Side-chain replacements in a minibinder against a bacterial alpha/beta hydrolase

Target, a bacterial alpha/beta hydrolase or one domain of it: MQQSTVILVPGLGDSGPQHWQTLWQQHHPSFERVKQEDWDTPNCDDWVEVLQDAVQQYKPNQVVLVAHSLACIAVTFWAQKYKTSIKGALLVAPADTEAASFPKGVTGFAPIPMEKLPFKSVLVSSSNDSYISAKRAQQLARAWGSQYVNLGLAGHINSTSGYGRWDEGLELLRSLCGTTRL

Starting binder: QLSAYGYYASPSFFQGLSREQFEQREKNAKAMIAKAKEKAKNGEIPQEKVEMFEAILETQKTGYEQWEAAQ

The two are predicted to dock like this:
């Protein structure tokens, strides 16, 4: 039985106590979680190196990354730099760092890499996400080679989306892990 | 009437959702639509975007009800 190591990768501002990533970690204590030094004025190179430090503790073929928002973009820069063929990635609500409305104080997350990821991935999108259009999310999925999943009206797929533990997201994760159990 | 081909109306989208969980998502989507209506009234977004959001939610509701009835 091949074991998967799930690594949660929170986005800008970290993930608060009602965020599905935090609730997943509470329910699945074996999930790892990246801890960034600066959640509020992030630099991409810094975020990429912390992600690499977390991933390299495990065999690549065991690692599944679960990223939200800005962290999705960090994963693509990490993949561009290190080219590690991990087991897979769940990329939830990627933020469009190239949008004119994107917050200031975030450095090095553009231009977004538009190349195929060296691993399986699922991009989960929302039609009313204020950080990315559905059209742009589909464009990213095509470029990255991700399976595209749109949840309809899920906002930014964060704590204010009201998803709680987000059980259907866990089913997507189970599929990436190749198991019915986490 | 909206297309039945939306990802958010497919059986794989609904697998693993209880009725209660879907109703909570519907409630949250309605609150988001209410906010979008206020923005459209203020000219911050086009009214057509509100109509699109309403159509997406209705497609999702119809899809869930059909999927649930087929179980």

All structures and effects described here are computed predictions, and none has been confirmed by experiment.

The first mutant is A29Q, with the starting binder as the template. Ala29, in the binder's first helix, rests against target Leu153. The replacement is predicted to impair binding. No reliable bound arrangement emerges, perhaps because a longer, polar side chain fits poorly where a methyl group meets a leucine.

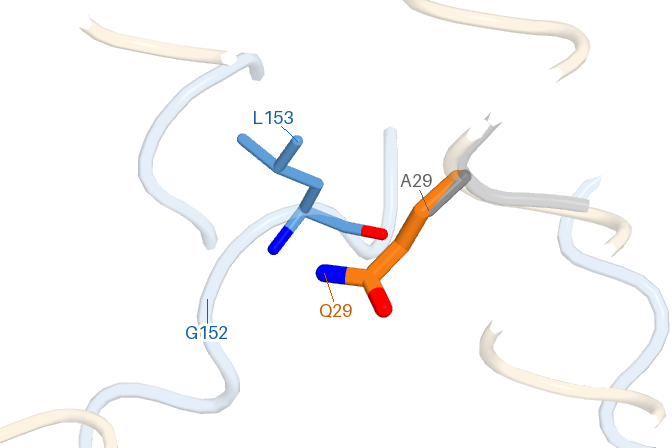
A29Q laid onto the template's pose near target Gly152 and Leu153, with the old side chain gray, the new one orange and target residues blue. Each close-up shows one of several predicted models, with close polar atoms joined by dashes; the discussion ignores those that don't recur across predictions.

F53N changes a second-helix phenylalanine that lies against target Asn128 and Leu153. Predicted binding is about the same, and the template stays. Asn53 touches only Leu153, and the binder shifts. Its Tyr7, Tyr8 and Phe13 reach target Ala134, Ser127 and Asn150, respectively, while its Tyr8 leaves Gly152, Arg25 leaves Tyr163 and Asn28 loses a hydrogen bond to the Ser161 backbone. Gains and losses may cancel.

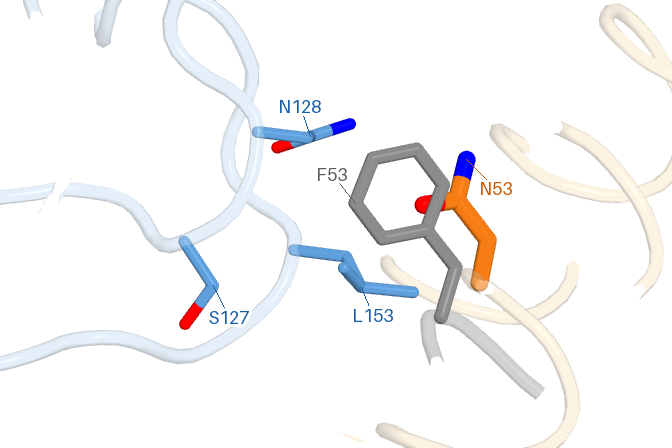
F53N with target Ser127, Asn128 and Leu153.

R25K alters the first-helix arginine that leans on target Tyr163 and forms a salt bridge with Glu168. This mutant is predicted to bind worse and cannot be placed with confidence. Lysine keeps the positive charge, so arginine's reach and flat guanidinium group probably matter too.

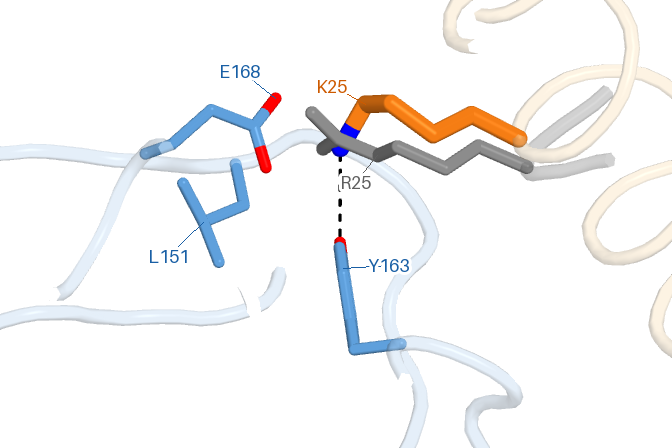
R25K with target Leu151, Tyr163 and Glu168.

R25Q puts a neutral amide in place of the same arginine, the partner of target Tyr163 and Glu168. It is predicted to destabilize the complex. The binder's position becomes uncertain, plausibly because glutamine is shorter and cannot form the salt bridge.

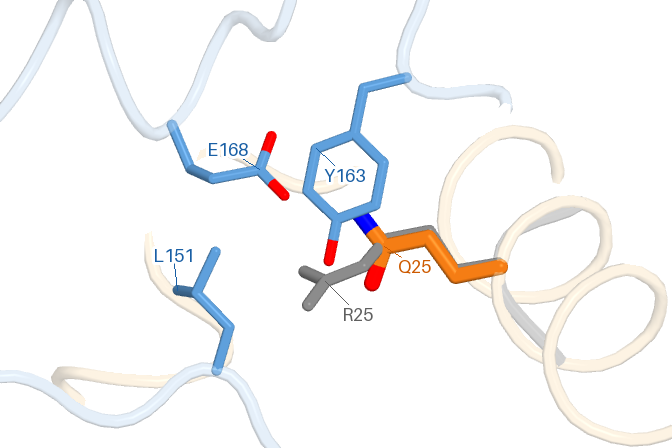
R25Q laid onto the template's pose near target Leu151, Tyr163 and Glu168.

A29W exchanges the alanine beside target Leu153 for tryptophan. Binding is predicted to be impaired, and no dependable pose is found. An indole offers plenty of nonpolar surface, but there may be no room for it between the helix and the target loop.

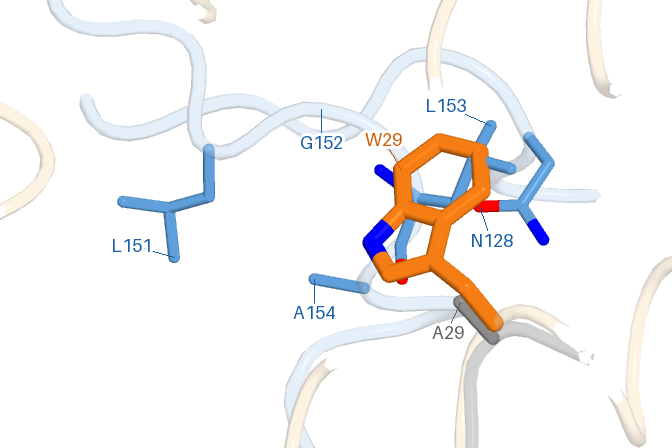
A29W laid onto the template's pose near target Asn128 and Leu151 to Ala154.

A29F brings a single aromatic ring to the alanine's contact with target Leu153. The mutant is predicted to bind worse, with no trustworthy placement. Phenylalanine is ordinarily a good partner for leucine, so size is a likelier problem than polarity.

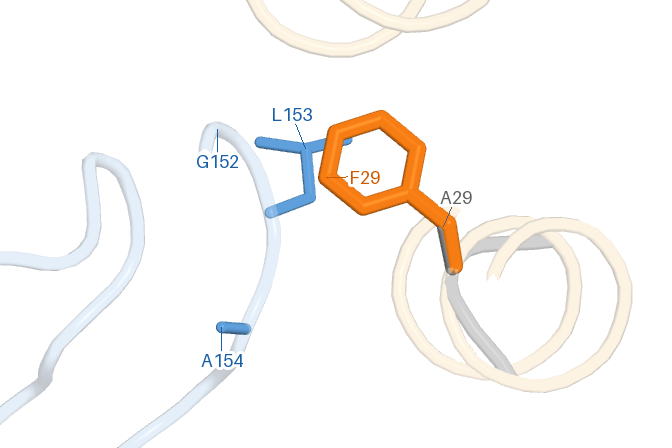
A29F laid onto the template's pose near target Gly152, Leu153 and Ala154.

A29Y sets a ring with a hydroxyl where alanine meets target Leu153. The prediction is a destabilized complex, again without a clear binding mode. Every larger residue tried here, polar or aromatic, fares poorly, suggesting that the helix must approach the target closely.

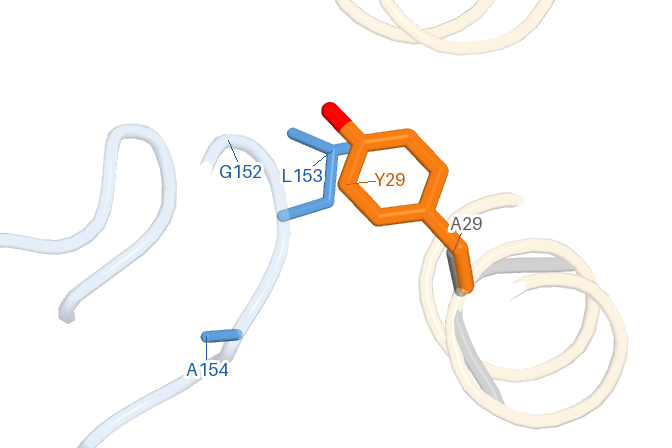
A29Y laid onto the template's pose near target Gly152, Leu153 and Ala154.

R25F substitutes phenylalanine for the arginine that contacts target Tyr163 and Glu168. It is predicted to impair binding and leaves the pose unresolved. A ring could in principle stack on the tyrosine, but it offers no charge to the glutamate.

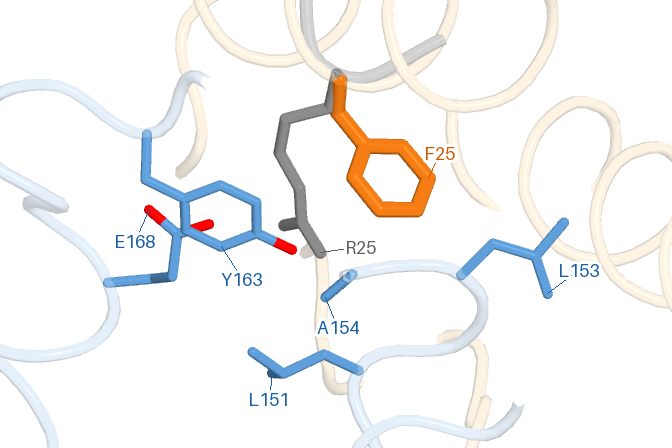
R25F laid onto the template's pose near target Leu151, Leu153, Ala154, Tyr163 and Glu168.

F53M replaces the ring against target Asn128 and Leu153 with a flexible thioether chain. This is predicted to stabilize the complex greatly, and the mutant becomes the template. Met53 keeps both contacts. Binder Tyr8 gains a backbone-to-backbone hydrogen bond with target Asn150 and packs against Leu151, and binder Met32 reaches Leu153, although Gln60 loses its hydrogen bond to the Leu151 backbone. Methionine may let the surfaces settle together better than the rigid ring does, while supplying nonpolar packing that asparagine lacks.

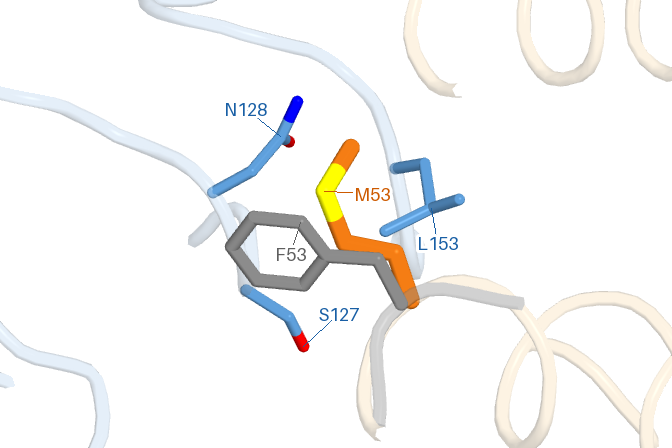
F53M with target Ser127, Asn128 and Leu153.

F13M changes a binder loop residue that, in the current template, touches target Leu151 and Glu168. The mutant is predicted to bind better and is carried forward as the template. Met13 retains only Leu151. Binder Tyr7 gains target Gly152 and loses Val149, Gln15 meets Glu171, and Gln60 recovers its bond to the Leu151 backbone, while Tyr8 gives up its hydrogen bond and packing with Asn150. The benefit may come from this rearrangement, though the contacts do not single out a cause.

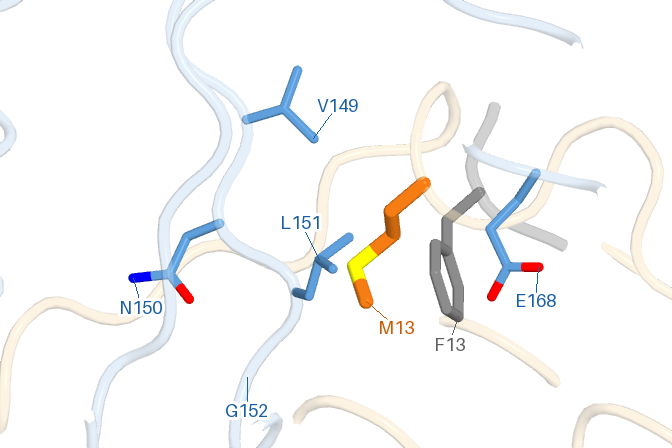
F13M with target Val149 to Gly152 and Glu168.

Y7Q acts on the binder's second strand, where Tyr7 lies against target Asn150 and Gly152 and hydrogen-bonds to the backbone of both. Predicted binding is much worse. Gln7 bonds to target Gln138 instead, and binder Tyr8 regains contact with Asn150. These apparently cannot make up for a residue that supplies both a broad packing surface and backbone recognition.

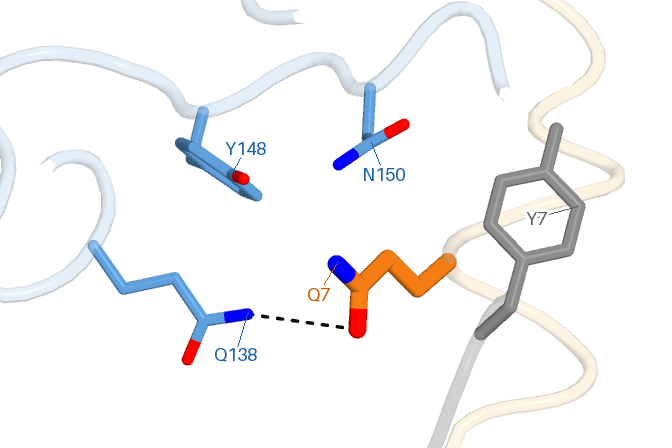
Y7Q, with the earlier binder laid onto the new pose, near target Gln138, Tyr148 and Asn150.

Q15R introduces a positive charge at a loop glutamine resting on target Glu171. The predicted stability of the complex hardly changes, so the template is kept. Arg15 only grazes target Glu168 and Glu171, while binder Met13 picks up Val149. No salt bridge forms, which suggests that merely placing a charge near acidic residues achieves little.

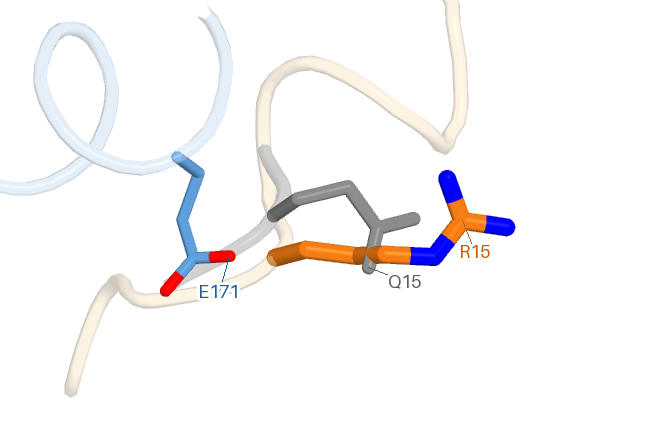
Q15R with target Glu171.

R25W places tryptophan at the arginine that packs against target Tyr163 and pairs with Glu168. It is predicted to destabilize the complex severely. The binder adopts a different pose, with Trp25 packing against and hydrogen-bonding to target Gln56, outside the original site. Losing the salt bridge and adding bulk probably make the original arrangement unfavorable.

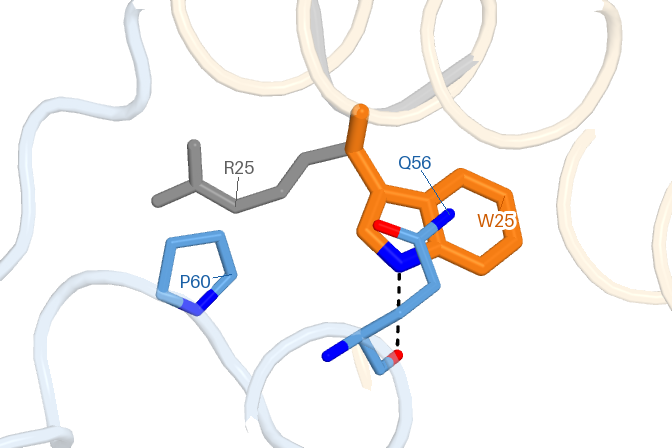
R25W, with the earlier binder laid onto the new pose, near target Gln56 and Pro60.

I56V removes one carbon from a second-helix isoleucine that touches target Gly152 and Leu153. The mutant is predicted to bind about as well as the template and is not adopted. Val56 keeps both contacts and adds target Ser127, while binder Met32 slips off Leu153. Either branched nonpolar residue seems adequate.

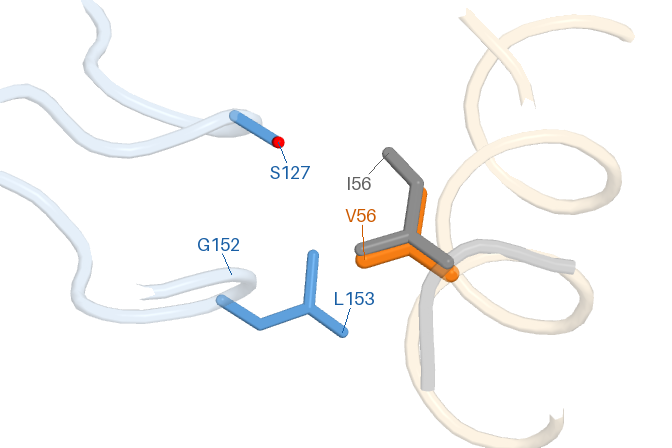
I56V with target Ser127, Gly152 and Leu153.

L17E puts an acid in place of a loop leucine that only brushes target Glu168. The replacement is predicted to impair binding sharply, and no credible pose remains. So light a contact hardly explains the loss. Repulsion from Glu168 and nearby target acids is one possibility, and disturbance of the binder's own loop is another.

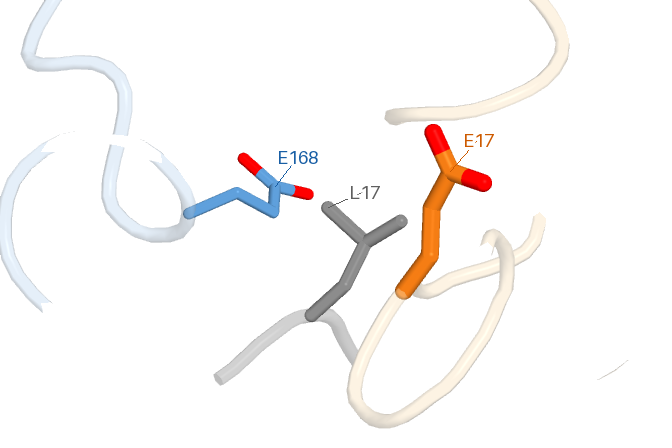
L17E with target Glu168.

Q60N shortens a second-helix glutamine that hydrogen-bonds to the backbone of target Leu151. It is predicted to improve binding, and this mutant becomes the template. Asn60 preserves the bond, and binder Tyr7 now also packs against Leu151. The shorter amide may make the same interaction with less flexibility to give up, and allow a closer fit.

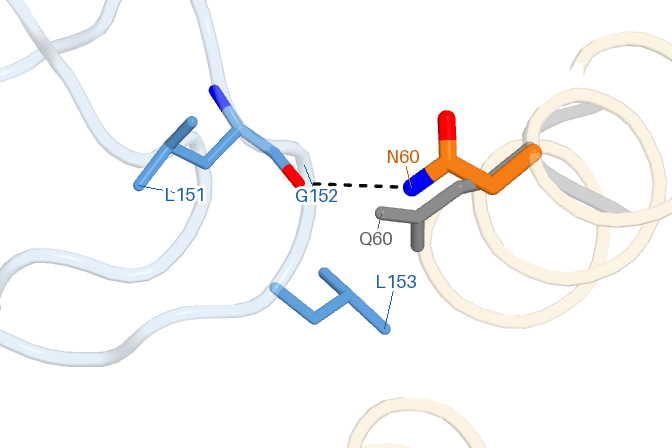
Q60N with target Leu151, Gly152 and Leu153.

R25Q is now made on the updated template, where Arg25 still contacts target Tyr163 and Glu168. The mutant is predicted to bind far worse and has no well-defined pose. The replacements accumulated elsewhere apparently do not relieve the dependence on this arginine.

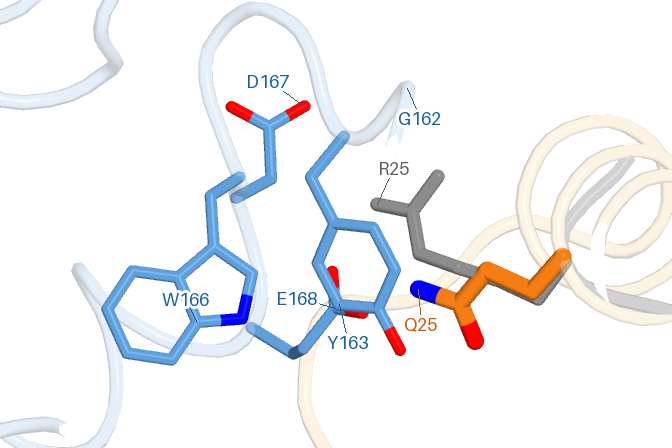
R25Q laid onto the updated template's pose near target Gly162, Tyr163 and Trp166 to Glu168.

The best design overall is F13M+F53M+Q60N. It is predicted to bind far better than the starting binder, and its interface is modelled with confidence.

Final binder: QLSAYGYYASPSMFQGLSREQFEQREKNAKAMIAKAKEKAKNGEIPQEKVEMMEAILETNKTGYEQWEAAQ

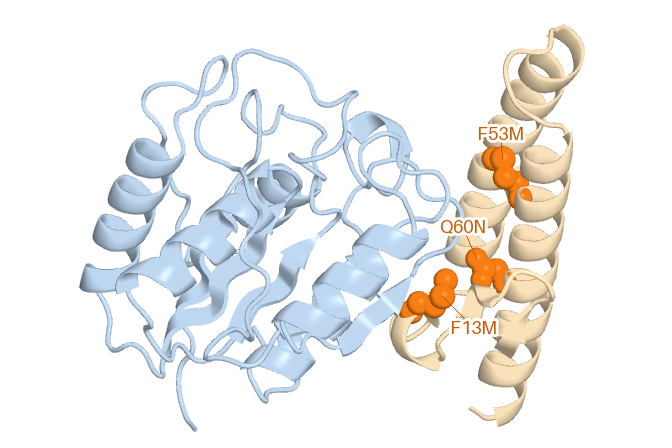
The whole final complex, with the target pale blue, the binder pale orange and the side chains that differ from the start as orange spheres.

The predictions favor a binder that covers the target's Asn150 to Ala154 stretch with close nonpolar packing and hydrogen bonds to its backbone. Target Leu153 is the center, surrounded by binder Ala29, Met32, Ile33, Met53 and Ile56. Position 29 is best kept small, position 53 does best with methionine among the residues tried, and position 56 accepts isoleucine or valine. Alongside, the favored residues are Tyr7 against target Asn150 to Gly152, Met13 against Leu151, and the short amide of Asn60 bonded to the Leu151 backbone.

On the neighboring acidic surface, the predictions favor arginine at binder position 25, lying on target Tyr163 and paired with Glu168. Binder Gln21 bonds to target Asp167, and Asn28 to the Ser161 and Gly162 backbone, though neither is tested by replacement. Arginine at position 15 brings no predicted gain. The changes to avoid are bulk at position 29, an acid at 17, glutamine in place of Tyr7, and replacement of Arg25, even by lysine.